A tyrosine on one of the target's helices is the landmark of this site, with a phenylalanine beside it, a leucine and an isoleucine nearby, and charged residues around the edge. The target is a leucine-rich repeat-containing protein from Pseudomonadota, possibly just one domain of it, and the binder is a 65-residue minibinder. Every structure here is predicted, and every verdict comes from scoring those modelled interfaces, with nothing measured.

Target: MTELEQQYRQLSFDQRMEMALAADLEPCWRPFLVRDQHAQVKAYFSRRLDLQPDEVALLLADPNQTVRLNCAKRPDLTPEQVAACVNDRDPNLRYFVARNPLLSEDQREQLMDDEDELVRIAVRKGPKQRGTRARPGQAEMIR

Starting binder: QRSEEIKAFLIFIRMAAEDGDIDEEFYEIFEQRLQRLIKKGEISSKEYQFVIKIIEKFFKKRKKR

In silico complex, binder last:
Amino acid sequence: MTELEQQYRQLSFDQRMEMALAADLEPCWRPFLVRDQHAQVKAYFSRRLDLQPDEVALLLADPNQTVRLNCAKRPDLTPEQVAACVNDRDPNLRYFVARNPLLSEDQREQLMDDEDELVRIAVRKGPKQRGTRARPGQAEMIR
Amino acid sequence: QRSEEIKAFLIFIRMAAEDGDIDEEFYEIFEQRLQRLIKKGEISSKEYQFVIKIIEKFFKKRKKR
Repeated sequence: MTELEQQYRQLSFDQRMEMALAADLEPCWRPFLVRDQHAQVKAYFSRRLDLQPDEVALLLADPNQTVRLNCAKRPDLTPEQVAACVNDRDPNLRYFVARNPLLSEDQREQLMDDEDELVRIAVRKGPKQRGTRARPGQAEMIR
Repeated sequence: QRSEEIKAFLIFIRMAAEDGDIDEEFYEIFEQRLQRLIKKGEISSKEYQFVIKIIEKFFKKRKKR
């Protein structure tokens, strides 16, 4: 167990929640936050705009739908990550990826036949650019 | 206390509201989705009412419904 691991394990839940959204987050804590035992810490961490590709991959693989949900809107998903969102078991996640500009025409056609009506309507509304330039006025989203 | 499904619905609503997506059509279809979950026994009527209260903060339903 590393010194950082010991220090991280001593932090309270509230301290980890604060750390997950901190604008001045030290990079050494990121591996712990993305793998935190509490889904809420990971869900807060997933709201960051500065997530690295490997962090997004971990968050999108999380068993908790709330953790995965925040990643579906990202403008910087890889094609593999977009595909994972398209095939996610949670229709809320499919809803947001259906609006993602990165969605391919084949994936759009797949989601037009989705079992969930909100997903189908999201596809018909088309790509949404708002997520790529999320406004600072939604300040608590990132911090 | 609340099921993970309810937590996910609340976060979904917040994210959709932040995008400006919650209009009359969204609300009606989302409400119908919750009604189907009640019929399947996957959420309670109490949970339904709680989620509906939250989404109504972002949409004034008396305007159309």

The binder's first helix lays Phe12 against that tyrosine, the target's Tyr95. An acidic loop follows, and the second helix covers the target's Leu118 and Ile121. Each round makes changes to the incumbent, the best design so far.

## Round 1: loop and second helix

Asp23→His with Phe30→Thr is inferior by the score. In the loop, Asp23 forms a salt bridge with the target's Lys125, whereas histidine only rests against it. Phe30 packs on the target's Leu118, which the shorter threonine hardly reaches. The binder's Arg33 also loses its hydrogen bond to the target's Asn92. Any of these losses could contribute.

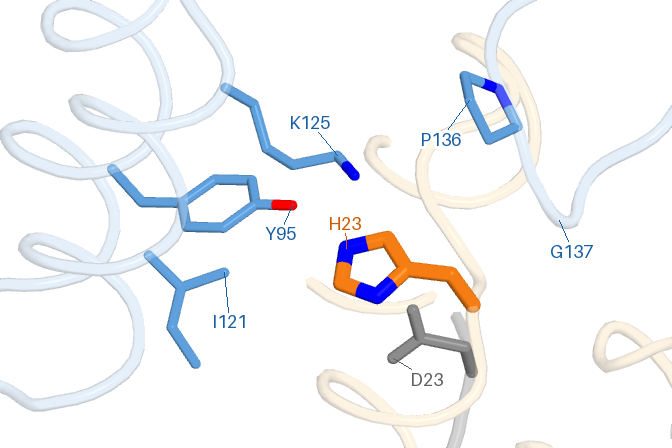
Asp23→His near the target's Tyr95, Ile121 and Lys125, with the old side chain gray, the new one orange and target residues blue. Here and below, any dashes link polar atoms that lie close in one sampled model; only those that persist from model to model count as bonds in the text.

## Round 2: positions 8, 12 and 25

Ala8→Gln, Phe12→Tyr and Glu25→Asn give a far inferior score. In the incumbent, Ala8 touches the target's Gln65, Glu25 lies on its Ile121, and Phe12 nestles among its Asn92, Tyr95, Phe96 and Leu118. The variant has no reliable pose. An added hydroxyl may be hard to accommodate in that largely nonpolar patch, but the other changes cannot be excluded.

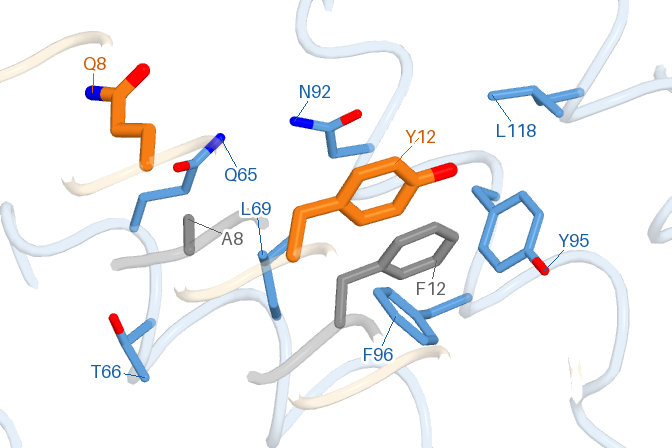
Phe12→Tyr and Ala8→Gln with the target's Gln65, Asn92, Tyr95, Phe96 and Leu118.

## Round 3: two arginines

With Ala8→Arg and Lys46→Arg, the design is superior by the score and becomes the incumbent. Arg8 keeps alanine's contact with the target's Gln65 and is long enough to form a salt bridge with its Asp90. The binder's Asp19 also gains a bridge to the target's Arg130, though Arg33 again lets go of the target's Asn92. Position 46, in the third helix, has no stable contact either way, making Arg8 the likelier contributor.

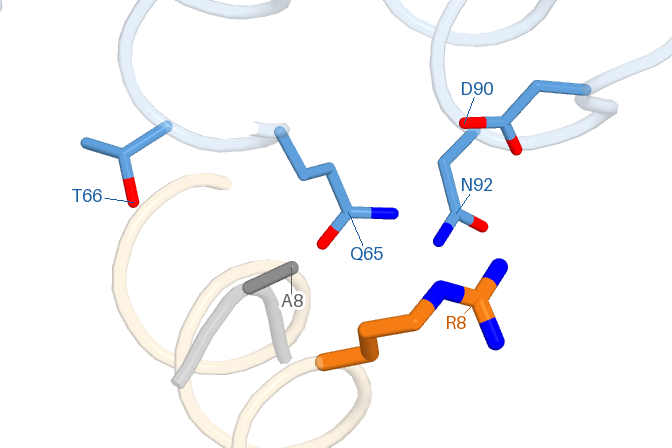
Ala8→Arg beside the target's Gln65, Thr66, Asp90 and Asn92.

## Round 4: positions 11 and 12

Ile11→Trp plus Phe12→His scores as far inferior. Ile11 normally sits on the target's Thr66, next to the patch Phe12 fills. The variant cannot be placed with confidence. Plausibly, tryptophan is too bulky or histidine too polar for these spots.

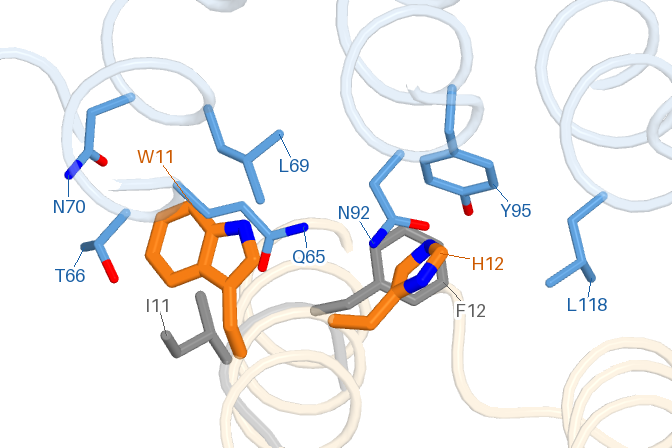
Ile11→Trp and Phe12→His laid onto the incumbent's pose, near the target's Thr66, Leu69, Tyr95 and Leu118.

## Round 5: the end of the first helix

The combination of Met15→Ser, Ala16→Leu and Gly20→Asp is inferior by the score. Met15 packs on the target's Leu69, Asn70 and Phe96. Serine keeps Phe96 and hydrogen-bonds to Asn70 and Lys73. Leu16 reaches the target's Tyr95 and Phe96, where alanine only grazes the latter, and Asp20 brushes the target's Arg135.

Those look like gains, but the binder's Phe12 trades the target's Leu118 for Leu69, and the binder's Arg14 comes close to the like-charged target Arg47. This rearrangement may outweigh the new contacts.

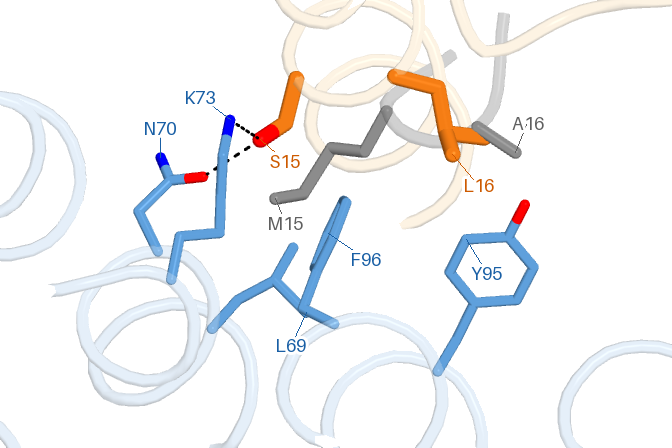
Met15→Ser and Ala16→Leu facing the target's Leu69, Asn70, Lys73, Tyr95 and Phe96.

## Round 6: positions 12, 19 and 21

Phe12→Tyr, Asp19→Leu and Asp21→Ala leave the design far inferior by the score. In the incumbent, Asp19 pairs with the target's Lys73 and Arg130, while Asp21 pairs with its Arg99 and hydrogen-bonds to its Tyr95. Leucine and alanine can form neither salt bridges nor side-chain hydrogen bonds, and no dependable pose emerges. Since Tyr12 is present again, the lost acids cannot take sole blame.

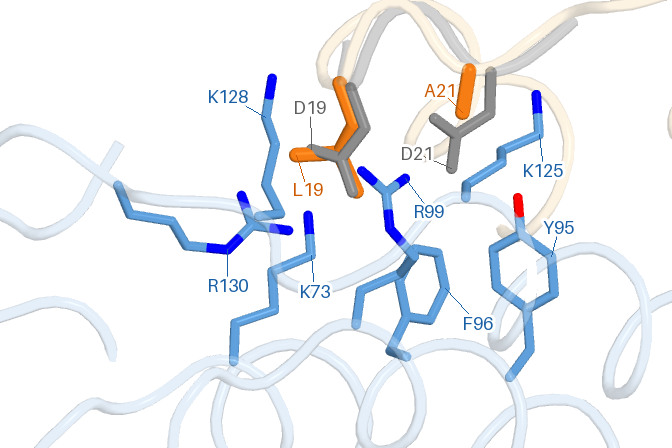
Asp19→Leu and Asp21→Ala overlaid on the incumbent's pose, with the target's Lys73, Tyr95, Arg99 and Arg130.

## Round 7: positions 4, 20 and 29

Glu4→Lys, Gly20→Asp and Ile29→Ala produce a superior score, and all three carry forward. Positions 4 and 20 make no lasting target contact before or after. In the second helix, Ala29 retains the target's Glu117 and Leu118 but loses its Ile121. Meanwhile the binder's Glu18 gains a salt bridge to the target's Arg47, and Arg33 recovers its bond to the target's Asn92. The binder may be seating slightly differently, though the contacts do not show which change is responsible.

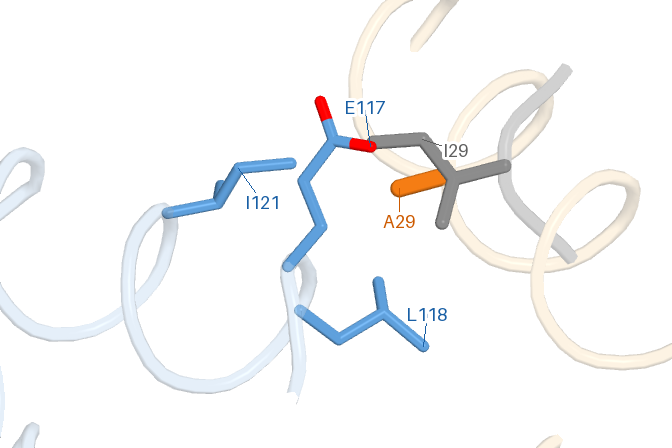
Ile29→Ala against the target's Glu117, Leu118 and Ile121.

## Round 8: three charged positions

The score is far inferior after Asp19→Ser, Asp21→Pro and Arg33→Asp. Ser19 still hydrogen-bonds to the target's Lys128 backbone and Arg130, but both salt bridges go. Pro21 makes none of the contacts aspartate had. Arg33 pairs with the target's Asp116, so reversing its charge puts two acids side by side. The binder's Asp20 picks up the target's Arg99 and Lys128, apparently too little to compensate.

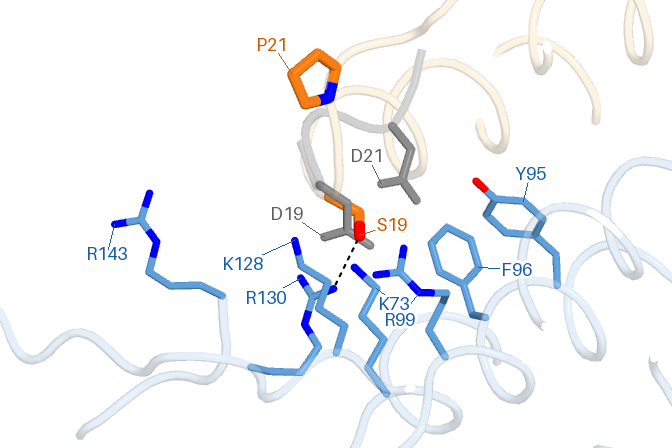
Asp19→Ser and Asp21→Pro among the target's Lys73, Tyr95, Arg99, Lys128 and Arg130.

## Round 9: positions 12, 26 and 33

Phe12→Val, Phe26→Met and Arg33→Ser make a far inferior design by the score. Valine keeps the target's Asn92 and Tyr95 but falls short of Phe96 and Leu118. Met26 also leaves the target's Leu118, reaching Ile121 and Lys125 instead. Ser33 hydrogen-bonds to the target's Glu117, while the binder's Arg8 swings over to take the vacated Asp116. Losing both rings probably leaves the nonpolar centre poorly filled.

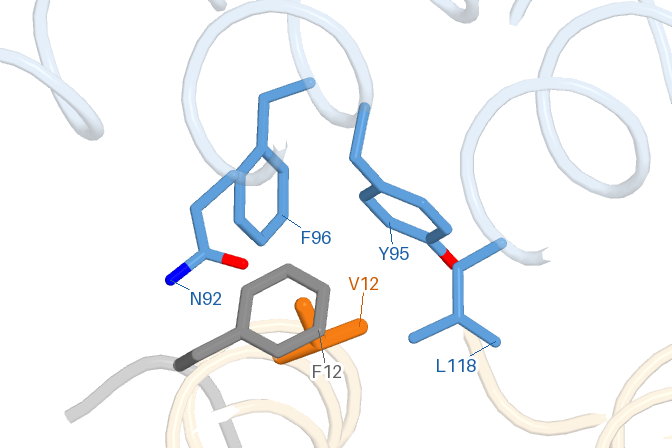
Phe12→Val with the target's Asn92, Tyr95, Phe96 and Leu118.

## Round 10: positions 29 and 30

Pairing Ala29→Arg with Phe30→Trp is far inferior by the score. The local contacts do not explain it: Arg29 adds packing on the target's Ile121 and a salt bridge to its Glu117, and Trp30 still touches its Leu118. However, the binder's Phe12 loses that leucine and Arg8 leaves the target's Gln65. The added bulk may be displacing the first helix.

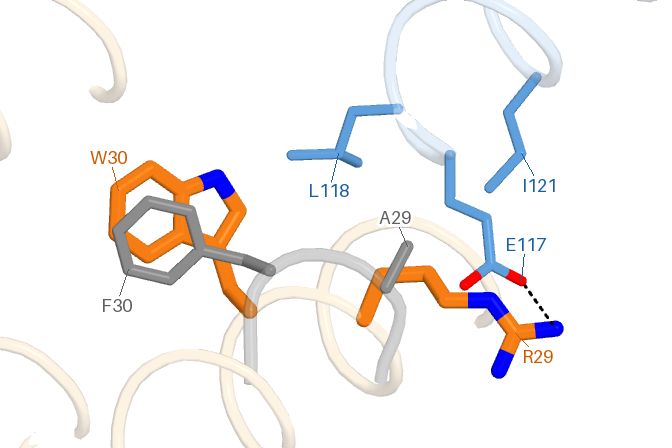
Ala29→Arg and Phe30→Trp beside the target's Glu117, Leu118 and Ile121.

## Round 11: positions 12, 15 and 33

For Phe12→Ser, Met15→His and Arg33→Thr, the score is far inferior. Ser12 merely skims the target's Asn92 and Leu118, abandoning the aromatic pair. His15 keeps the target's Leu69 and Phe96, two of methionine's partners. Thr33 gives up the target's Asn92 and Asp116, and the binder's Arg8 moves toward them. As in round 9, shrinking both 12 and 33 accompanies a shifted first helix, with Ile11 off the target's Thr66.

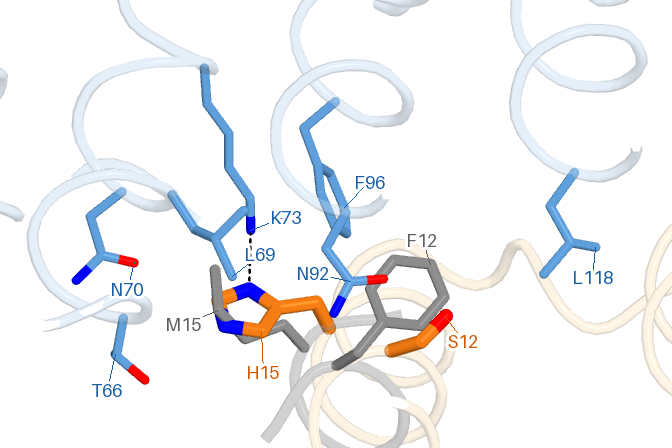
Met15→His and Phe12→Ser near the target's Leu69, Asn92, Phe96 and Leu118.

## Round 12: positions 8 and 29

Arg8→Gln together with Ala29→Pro proves inferior by the score. Gln8 still lies on the target's Gln65 but has no charge to offer the nearby acids. Pro29 adds contact with the target's Ile121, yet proline lacks the backbone NH that a helix uses for hydrogen bonding and may strain it. The bridge from the binder's Glu18 to the target's Arg47 also disappears.

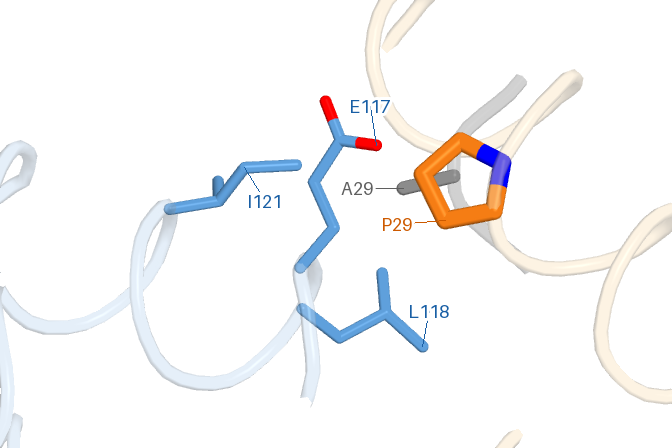
Ala29→Pro next to the target's Glu117, Leu118 and Ile121.

## Round 13: positions 15, 21 and 52

Met15→Ser, Asp21→Glu and Ile52→Met yield a design superior by the score, which takes over as incumbent. Glu21 keeps the hydrogen bond to the target's Tyr95 and the bridge to its Arg99. One carbon longer than aspartate, it also packs on the tyrosine and bridges to the target's Lys128. Ser15 gives up the target's Leu69 and Asn70, keeps Phe96 and hydrogen-bonds to Lys73. Position 52 stays out of the interface.

Ser15 also appears in the inferior round 5, so its effect may depend on its company. Glu21 is an appealing explanation, but is never tested alone.

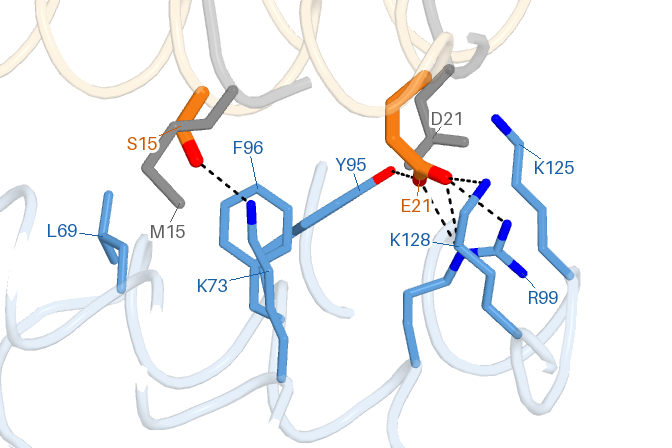
Asp21→Glu and Met15→Ser with the target's Lys73, Tyr95, Phe96, Arg99 and Lys128.

## Round 14: positions 26, 30 and 49

Phe26→Val, Phe30→Tyr and Gln49→Asn come out far inferior by the score. Phe26 spans the target's Tyr95, Leu118 and Ile121, of which valine reaches only the leucine. Tyr30 keeps phenylalanine's contact with that leucine, and position 49 has no stable contact in either form. The binder's Arg8 and Ile11 also lose the target's Gln65 and Thr66 respectively, suggesting a wider shift.

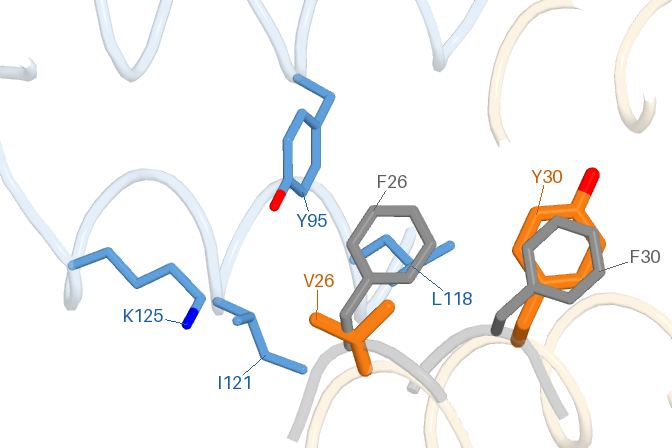
Phe26→Val and Phe30→Tyr facing the target's Tyr95, Leu118 and Ile121.

## Round 15: positions 7, 26 and 49

Lys7→Gln, Phe26→Val and Gln49→Asn are inferior by the score. Neither 7 nor 49 engages the target, and Val26 again touches only its Leu118. Further along the second helix, Ala29, Gln32 and Arg33 lose the target's Ile121, Glu117 and Pro91 respectively. The drop is smaller than in round 14, with Phe30 retained, although position 7 differs too.

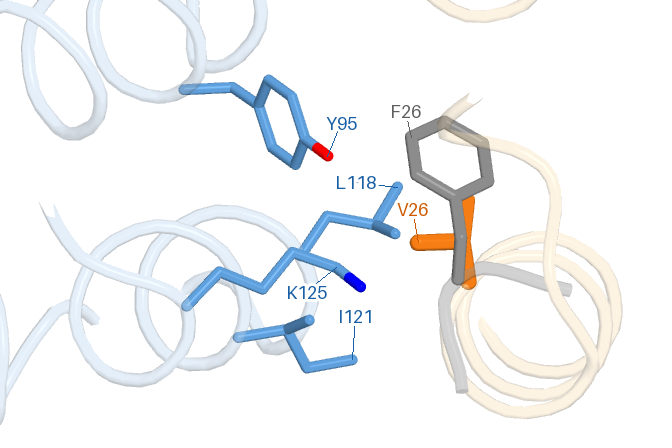
Phe26→Val near the target's Tyr95, Leu118, Ile121 and Lys125.

## Round 16: positions 16, 26 and 30

Ala16→Leu, Phe26→Val and Phe30→Tyr score about level with the incumbent, which stays. Val26 and Tyr30 each contact just the target's Leu118, as in round 14. Here, though, Leu16 packs on the target's Tyr95 and Phe96, perhaps replacing the cover that Phe26 gives the tyrosine. Gln49 is also retained, so that rescue is an inference, and round 5 shows that Leu16 is no guarantee of improvement.

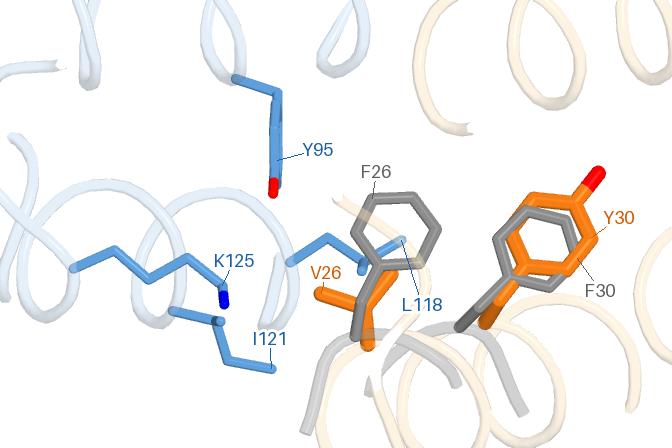
Phe26→Val and Phe30→Tyr alongside the target's Tyr95, Leu118, Ile121 and Lys125.

## The overall best

The round 13 design is the best, far superior to the start by the score and with a confidently predicted interface. It carries Glu4→Lys, Ala8→Arg, Met15→Ser, Gly20→Asp, Asp21→Glu, Ile29→Ala, Lys46→Arg and Ile52→Met.

Final binder: QRSKEIKRFLIFIRSAAEDDEIDEEFYEAFEQRLQRLIKKGEISSREYQFVMKIIEKFFKKRKKR

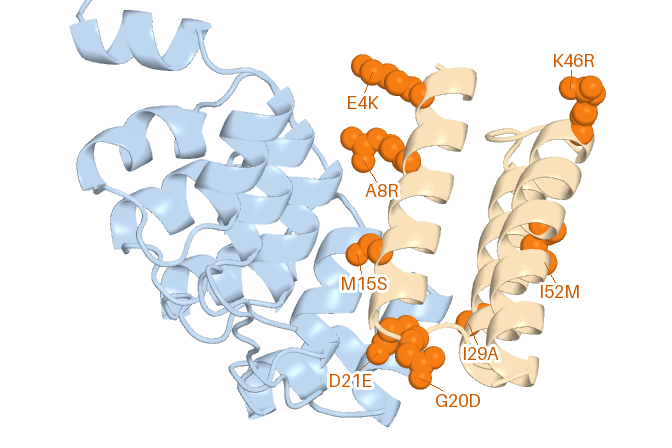
The final complex, with the target pale blue, the binder pale orange and side chains that differ from the start as orange spheres.

## What this target wants

Because the changes come in groups, these preferences are inferred. The predictions favor an aromatic centre: binder Phe12 against the target's Tyr95, Phe96 and Leu118, Phe26 across its Tyr95, Leu118 and Ile121, and Phe30 on its Leu118. Every variant replacing Phe12 is far inferior, and the only one to hold level without Phe26 adds leucine at 16.

Around that centre they favor matched charges. Binder acids at 18, 19, 21 and 23 meet the target's Arg47, Lys73, Arg99, Lys125, Lys128 and Arg130, with glutamate at 21 also engaging its Tyr95. Binder arginines at 8 and 33 meet the target's Asp90 and Asp116. Small side chains fit at 15 and 29, as serine and alanine.

The predictions argue against stripping the acids from 19 and 21, placing an acid at 33, putting proline in the second helix, or enlarging 29 and 30 together, even when that bulk adds local contacts.